# Tuning a nanobody against a coiled-coil-helix protein

How can a few loops satisfy a helical surface where greasy patches lie among acids, lysines and amides? Covering hydrophobic side chains pays best when their polar neighbors also find partners. That is the problem posed by this arthropod coiled-coil-helix-coiled-coil-helix domain-containing protein 7. All structures here are computed, and every verdict on binding comes from scoring those models rather than from measurement.

Target: MSVTRESLRNSKELENNPCLKEQKLSFKCLDHNAYDAEKCEVFFQNYKNCKDFWSKVQKDRRRAGKTPLLPPLSERDAIKAEYMKTKPNQ

Starting nanobody: DVQLVESGGGLVHPGGSLRLSCAASGRISSKYNMGWFRQAPGKDREFVAAILGKSGSTYYADSVQGRFTISRDNDKNSVYLQMNSLKPEDTAVYYCAADKGGGFFLSSDFNDYWGRGTQVTVSS

A model of the two together, with the target as the first chain:
């Protein structure tokens, strides 16, 4: 499978925005609802929660002296799984 | 350990109705957000409907708005999806999901619990 210019651009976009899927869901909601933001509030909250999650990850990495502050794509699944272990059941 | 078990799928003609059920085992708080997702062959899993635990507010994907209704029975630890006016494009495996809060649960990557799915087929 060859790497294309579009594939490389998409990888760079994901590298810089770990909430790309969540952002796109918000835009899709607005596009389909004539930009009525009230109808899309849950998607905006979903996007905000994603941004808050990765902001917390970056703060933790800064405290631990790790670089880059935003984890590379290859580490993100493992980091998400680790943070899920600490969520309370109630 | 929490398990979500979907039921109520099957084969139905276009224009028909089905009611999906999702029963939770183990301890599930009434404050959890609950939802339904679906995945058609060759496609990514997509959001269908959600009911928020704290407010009870409901949200739907555009493709199902007005045809599907999500509801919740906290006493039975269950969530339901009433599907009316079914179309062939609704054919998919339907998954129940739960989010304990603070996650971005409309993205399939960040729900805490998932069911194994139930097949819905809409065909003449």
């Amino acid at each position: 499978m060859s790497v294309t210019r579009e594939s490389l651009r998409n990888s760079k976009e994901l590298e810089n925005n770990p909430c790309l899927k969540e952002q796109k869901l918000s835009f899709k909601c607005l596009d389909h609802n004539a930009y009525d933001a009230e109808k899309c509030e849950v998607f905006f909250q979903n996007y905000k929660n994603c941004k808050d999650f990765w902001s917390k990850v970056q703060k933790d990495r800064r405290r631990a002296g790790k670089t880059p502050l935003l984890p590379p794509l290859s580490e993100r699944d493992a980091i998400k799984a680790e943070y899920m272990k600490t969520k309370p059941n109630q | 350990d929490v398990q979500l078990v979907e039921s109520g799928g099957g084969l139905v003609h276009p224009g028909g109705s089905l009611r999906l059920s999702c029963a939770a085992s183990g301890r599930i708080s009434s404050k959890y957000n609950m939802g339904w997702f679906r995945q058609a062959p060759g496609k990514d899993r997509e959001f269908v409907a959600a009911i928020l635990g704290k407010s009870g507010s409901t949200y739907y994907a555009d493709s199902v708005q007005g045809r599907f209704t999500i509801s919740r029975d906290n006493d039975k630890n269950s969530v339901y999806l009433q599907m009316n006016s079914l179309k062939p494009e609704d054919t998919a495996v339907y998954y129940c999901a739960a989010d304990k809060g603070g996650g971005f649960f409309l993205s399939s990557d960040f729900n805490d619990y998932w069911g194994r799915g139930t097949q819905v087929t809409v065909s003449s």

Numbering is sequential along each chain, with no antibody scheme applied. Mutations are always in the nanobody, and each step is compared with the parent, the best design so far. Initially, CDR2 touches target Val42, while CDR3 stretches from target Glu22 across Asn46 and Phe53 to the loop around Lys87.

1. Ser57Asn + Tyr59Gly + Phe110Met greatly improves predicted binding and becomes the parent. In CDR2, Asn57 hydrogen-bonds to target Glu41, as neighboring Ser55 now does, while Gly59 gives up the tyrosine's packing on target Val42. In CDR3, flexible Met110 keeps target Lys80 and Met84 and trades Phe53 for Tyr83. Better pairing of the acid may contribute, though no mutation is tested alone.

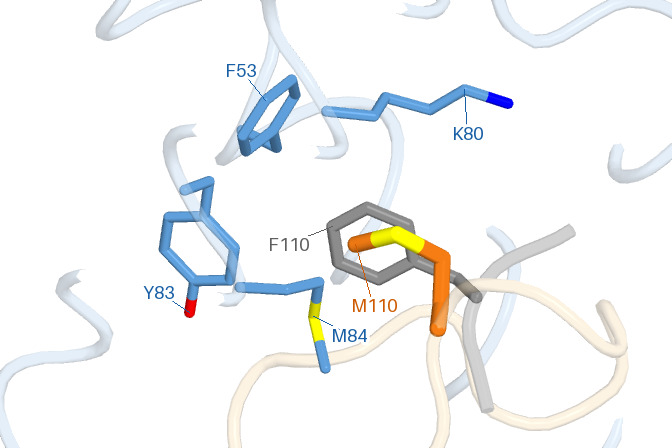
Phe110Met beside target Phe53, Lys80, Tyr83 and Met84, with the old side chain gray, the new one orange and target residues blue. The close-ups each come from a single predicted structure, whose polar contacts are dashed; the text counts only contacts that most of the models share.

2. Lys100Arg + Phe105Arg + Asp112Tyr, all in CDR3, scores above the parent and replaces it. Phe105 lay against target Val42, Gln45 and Asn46; Arg105 instead forms a salt bridge with Glu22, hydrogen-bonds to Asn46 and packs against Asn49 and Cys50. Arginine plausibly suits this spot because its long stem can pack while its tip reaches an acid. Arg100 moves from target Asn89 to Pro88, and Tyr112 touches Lys87 and Pro88 but loses the aspartate's salt bridge.

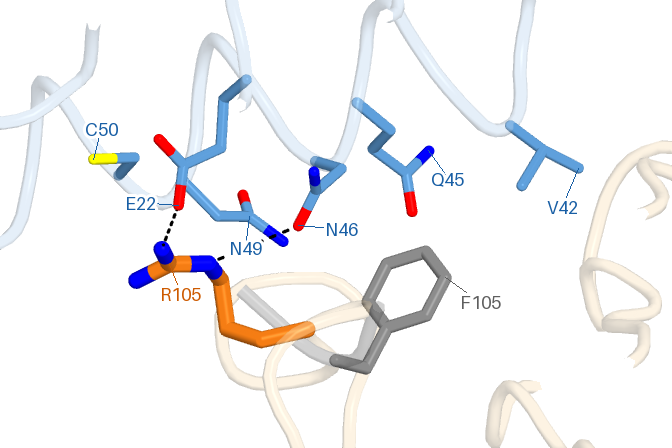
Phe105Arg with target Glu22, Val42, Asn46, Asn49 and Cys50.

3. Gly53Trp + Gly103Glu + Tyr112Glu is predicted to boost binding and is carried forward. Gly103 only grazed target Asn49, whereas Glu103 hydrogen-bonds to Tyr83 and forms a salt bridge with Lys87. Glu112 also rests against that lysine, so matching its positive charge is a likely benefit. Trp53, in CDR2, finds no lasting contact.

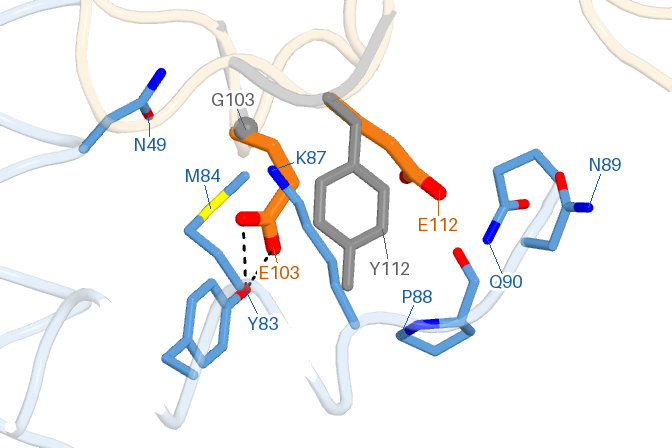
Tyr112Glu and Gly103Glu near target Asn49, Tyr83, Lys87 and Pro88.

4. With Thr58Met + Glu112Phe + Tyr113Gln, predicted binding is sharply reduced, and the parent stays. Phe112 loses the glutamate's contact with target Lys87, Gln113 finds no partner, and Met58 remains as peripheral as the threonine. The nanobody's Asp99 also loses its salt bridge to Lys87, and Glu103 its bond to Tyr83, suggesting a wider disturbance of this polar network.

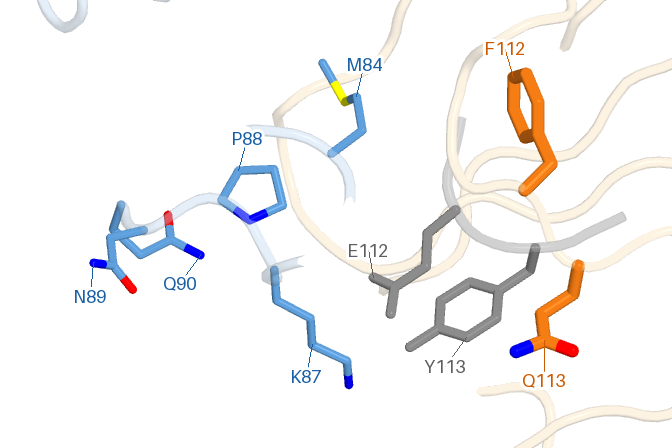
Glu112Phe and Tyr113Gln near target Met84, Lys87 and Gln90.

5. Leu52Tyr + Gly59Ala + Asn111Asp scores far below the parent and yields no reliable model of the complex. Leu52 had packed on target Glu41 and Val42, with Gly59 close to Val42 and Phe43. Enlarging both could crowd the helix, but no new contacts can be read to confirm this.

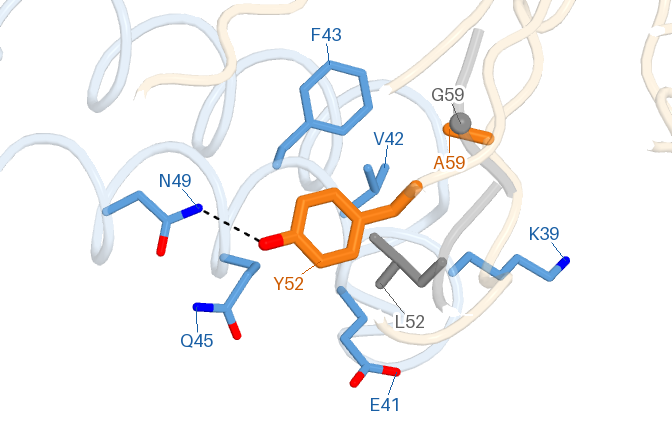
Leu52Tyr and Gly59Ala near target Glu41, Val42 and Phe43.

6. Gly101Ile + Ser107Tyr + Glu112Tyr is predicted to bind worse. Tyr107 gains packing on target Lys21 and Glu22, and Tyr112 adds a hydrogen bond to Asn89. However, Ile101 loses the glycine's backbone bond to target Asn49, and both Glu103 and Met110 leave Tyr83. Tyr112 was accepted in step 2, so the cost may lie partly in putting a branched residue where the loop needs glycine's freedom.

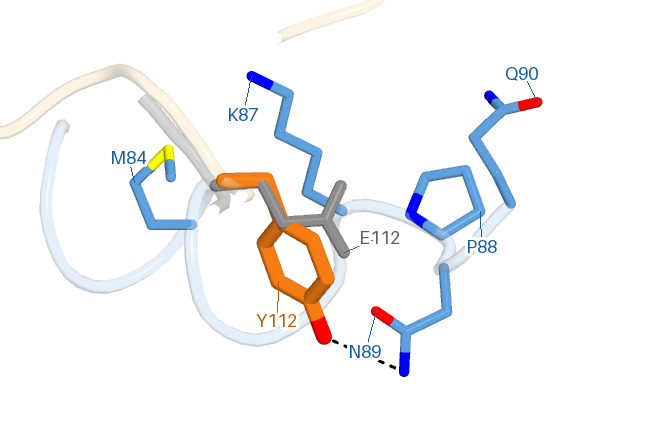
Glu112Tyr with target Lys87, Pro88 and Asn89.

7. A large drop in predicted binding follows Arg105Tyr + Leu106His + Tyr113Arg. Tyr105 still packs on target Asn49 and Cys50 and adds Phe53, but cannot form the salt bridge with Glu22. His106 keeps the backbone bond to target Asn46 while trading Val42 for Leu25. Arg113 gains a hydrogen bond to target Asn89, apparently too little compensation.

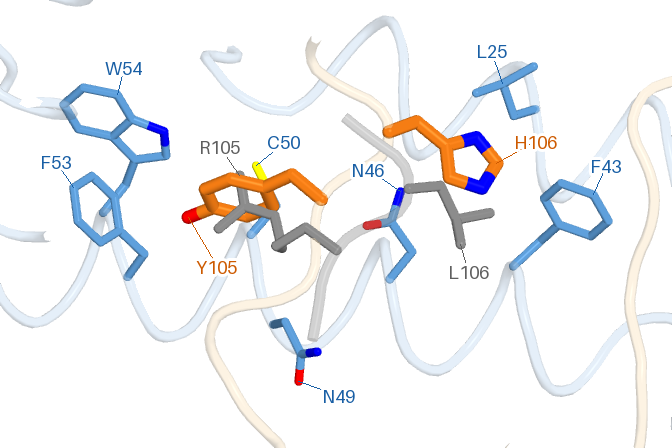
Arg105Tyr and Leu106His among target Leu25, Phe43, Asn46, Asn49 and Phe53.

8. Arg100Phe + Leu106Tyr + Met110Thr is predicted to diminish binding greatly, and the nanobody shifts on the target. Tyr106 leaves target Val42, Phe43 and Asn46 for Phe53, Tyr83 and Met84, which Met110 used to cover. Short Thr110 only brushes target Lys87, and Phe100 exchanges packing on Gln90 for a backbone bond to Asn49. Changing both hydrophobic anchors probably unseats the loop.

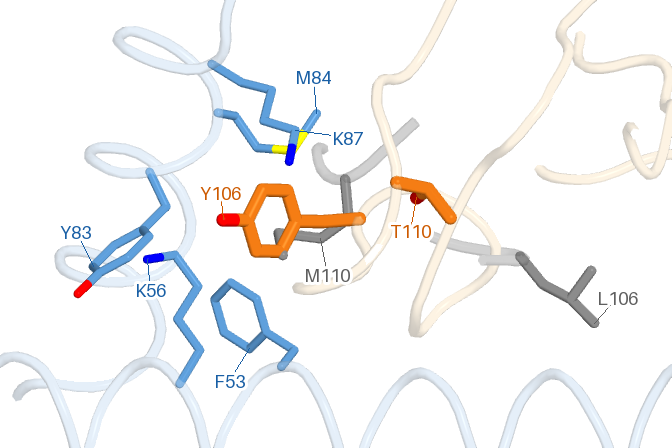
Leu106Tyr and Met110Thr near target Phe53, Tyr83, Met84 and Lys87, with the old binder laid onto the new pose.

9. Glu103Tyr + Asp109Gln + Met110His scores well below the parent. Removing the acids costs the salt bridges from Glu103 to target Lys87 and from Asp109 to Lys80. His110 retains only target Met84 from the methionine's broad patch. The region seems to need both negative charge and a pliable nonpolar side chain.

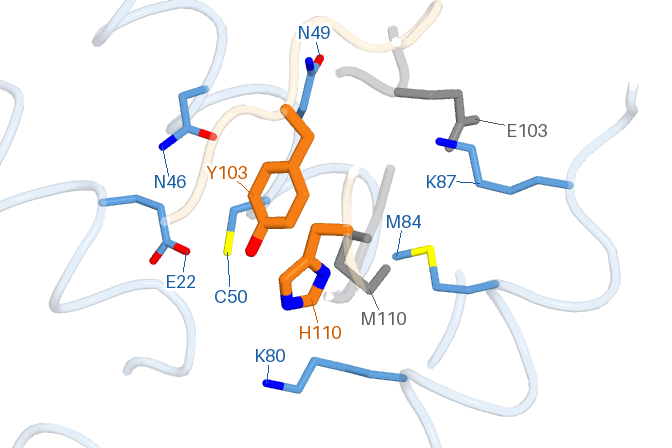
Met110His and Glu103Tyr with target Asn49, Lys80, Met84 and Lys87.

10. For Gly59Asp + Glu103Gln + Leu106Ile, predicted binding is much reduced, with no dependable pose. Gln103 lacks the charge that paired with target Lys87, Ile106 branches closer to the backbone that bonded to Asn46, and Asp59 adds charge where glycine bordered Val42 and Phe43. Any of these could be responsible.

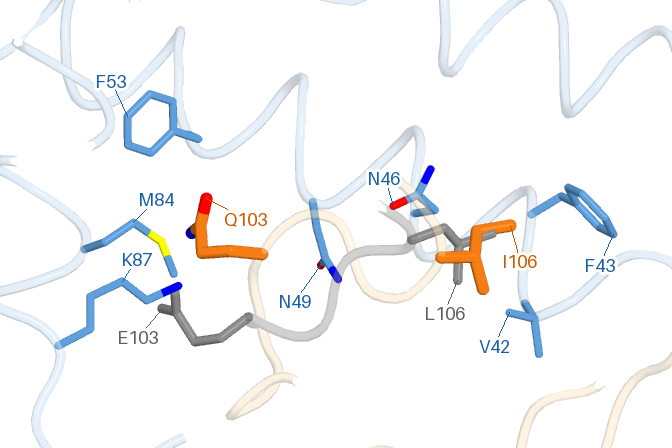
Glu103Gln and Leu106Ile near target Val42, Phe43, Asn46 and Lys87.

11. Gly102Ser + Leu106Gly + Tyr113Ile is predicted to bind far worse. Gly106 loses the leucine's packing on target Val42 and Phe43 and its backbone bond to Asn46, while Ser102 and Ile113 add nothing. Glu103 also loses its bond to target Tyr83, suggesting that the leucine helps position the rest of CDR3.

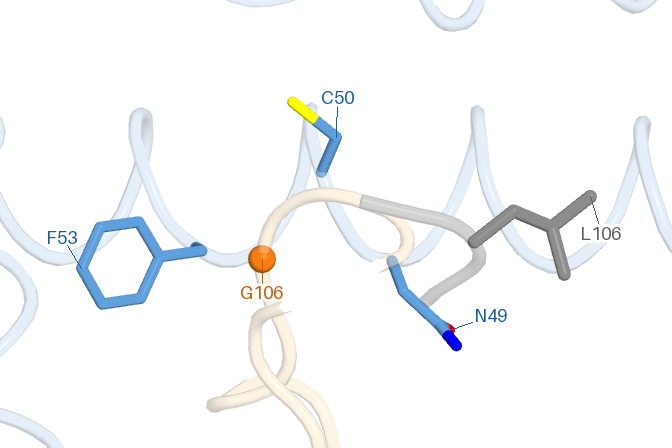
Leu106Gly with target Asn49, Cys50 and Phe53, the old binder laid onto the new pose.

12. Gly59Tyr + Gly102Arg + Glu103Gly falls far below the parent. Tyr59 regains target Val42, but Leu52 loses it, and Ser55 and Asn57 no longer bond to Glu41. Gly103 abandons target Tyr83 and Lys87. Arg102 packs on target Gln45 and Lys48, placing positive charge beside positive charge, and Arg105 likewise nears Lys87. Repulsion probably compounds the lost bonds.

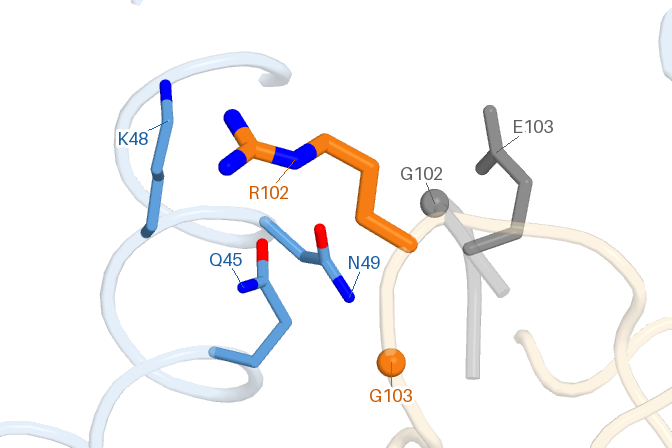
Glu103Gly and Gly102Arg near target Gln45, Lys48 and Asn49, with the old binder laid onto the new pose.

13. Predicted binding is strongly reduced by Tyr32Gly + Asn111His + Glu112Pro. CDR1 loses its packing on target Gln90, Pro112 leaves Lys87, and His111 merely skims Met84, as the asparagine did. Asp99 loses its salt bridge to target Lys87 too, perhaps because proline constrains the base of CDR3.

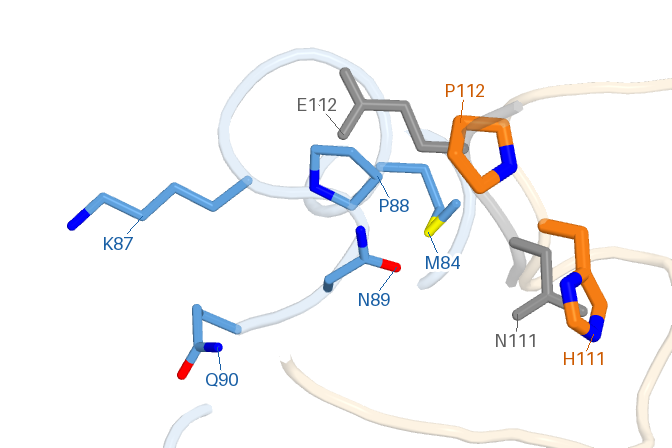
Glu112Pro and Asn111His near target Met84, Lys87 and Gln90.

14. Leu52Phe + Gly59Ser + Phe104Tyr scores far lower and cannot be placed on the target with confidence. The parent's Phe104 bonded to target Asn49 through its backbone, which tyrosine could in principle preserve. As in step 5, positions 52 and 59 both grow, so crowding near target Val42 is a possible but untested cause.

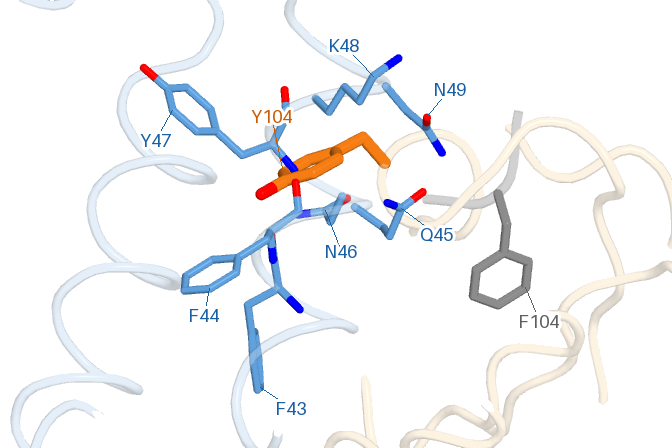
Phe104Tyr near target Gln45, Asn46 and Asn49, with the variant laid onto the earlier design's pose.

15. Asn57Gly + Arg105Ser + Tyr113Phe is predicted to diminish binding. Gly57 cannot make the asparagine's hydrogen bond to target Glu41, and Ser105 loses both the Glu22 salt bridge and the packing on Asn49 and Cys50. Position 113 had little contact to lose. This fits the idea that both target acids reward partners.

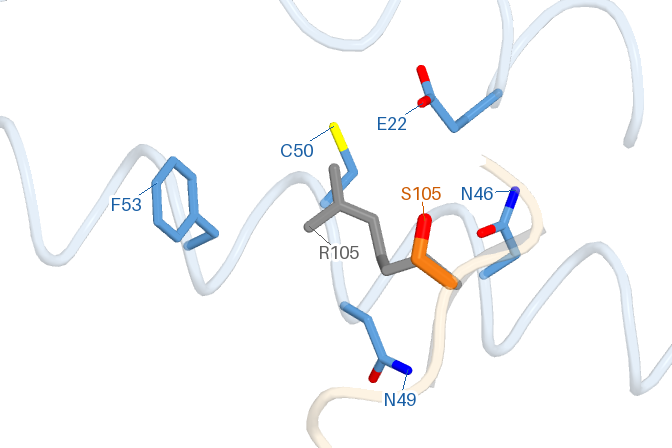
Arg105Ser with target Glu22, Asn46, Asn49 and Cys50.

16. Leu52Gly + Ser107Leu + Asn111Pro is predicted to bind much worse, and no trustworthy pose emerges. Gly52 removes the side chain that covered target Glu41 and Val42. Ser107 and Asn111 had hardly touched the target, so any harm from replacing them may come through loop shape.

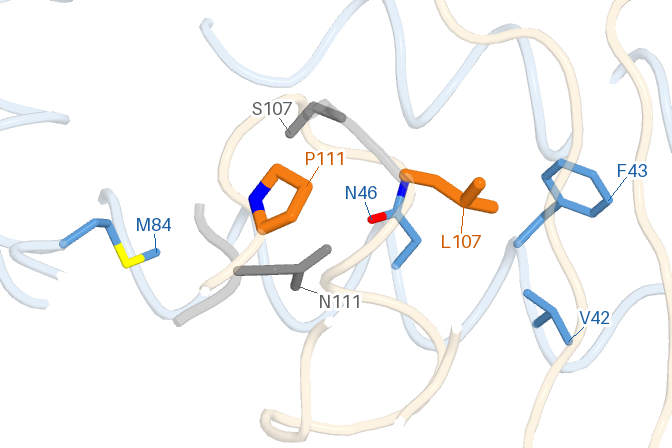
Ser107Leu and Asn111Pro near target Phe43, Asn46 and Met84.

17. Ala50Leu + Gly102Pro + Leu106Tyr also scores far below the parent, leaving the pose unresolved. Leu50 adds bulk near target Val42, Pro102 stiffens the stretch that bonded to Asn49, and Tyr106 replaces the leucine fitted against Val42 and Phe43. Their effects cannot be separated.

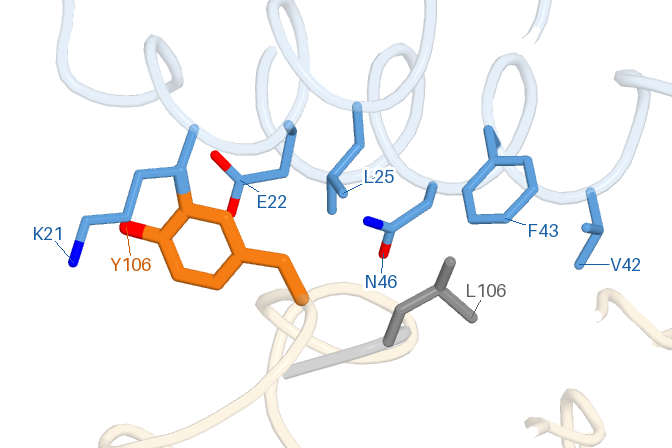
Leu106Tyr near target Val42, Phe43 and Asn46.

The best design is the parent from step 3, with a confidently modelled interface and far better predicted binding than the start. It carries Gly53Trp + Ser57Asn + Tyr59Gly + Lys100Arg + Gly103Glu + Phe105Arg + Phe110Met + Asp112Glu.

Final nanobody: DVQLVESGGGLVHPGGSLRLSCAASGRISSKYNMGWFRQAPGKDREFVAAILWKSGNTGYADSVQGRFTISRDNDKNSVYLQMNSLKPEDTAVYYCAADRGGEFRLSSDMNEYWGRGTQVTVSS

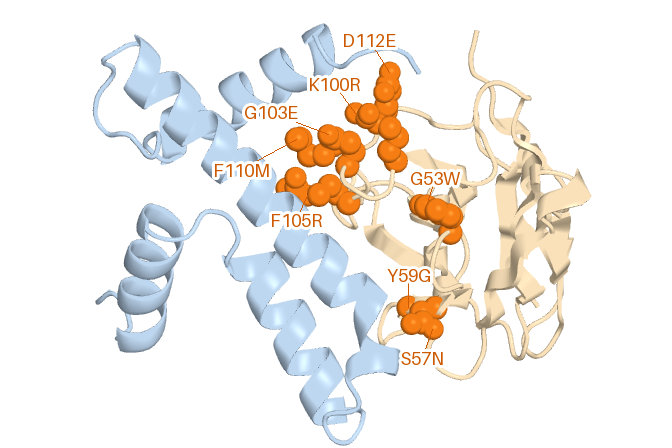
The final complex, with the target pale blue, the nanobody pale orange and side chains that differ from the start as orange spheres.

For this target, the predictions favor hydrophobic anchors bordered by matched polar groups. Target Val42 and Phe43 are served by leucines at nanobody positions 52 and 106, with framework Phe47 alongside. The target patch of Phe53, Tyr83 and Met84 suits a flexible methionine at 110. Target Lys80 and Lys87 call for acids at 99, 103, 109 and 112, target Glu22 for arginine at 105, and target Glu41 for hydrogen-bond donors at 55 and 57. Backbone bonds from CDR3 to target Asn46 and Asn49 complete the fit.

The models argue against replacing either leucine, removing the acids, bringing positive charge near the target's lysines, or filling in the glycines at 59, 101 and 102. Because mutations always came in groups, these preferences are inferences rather than isolated effects.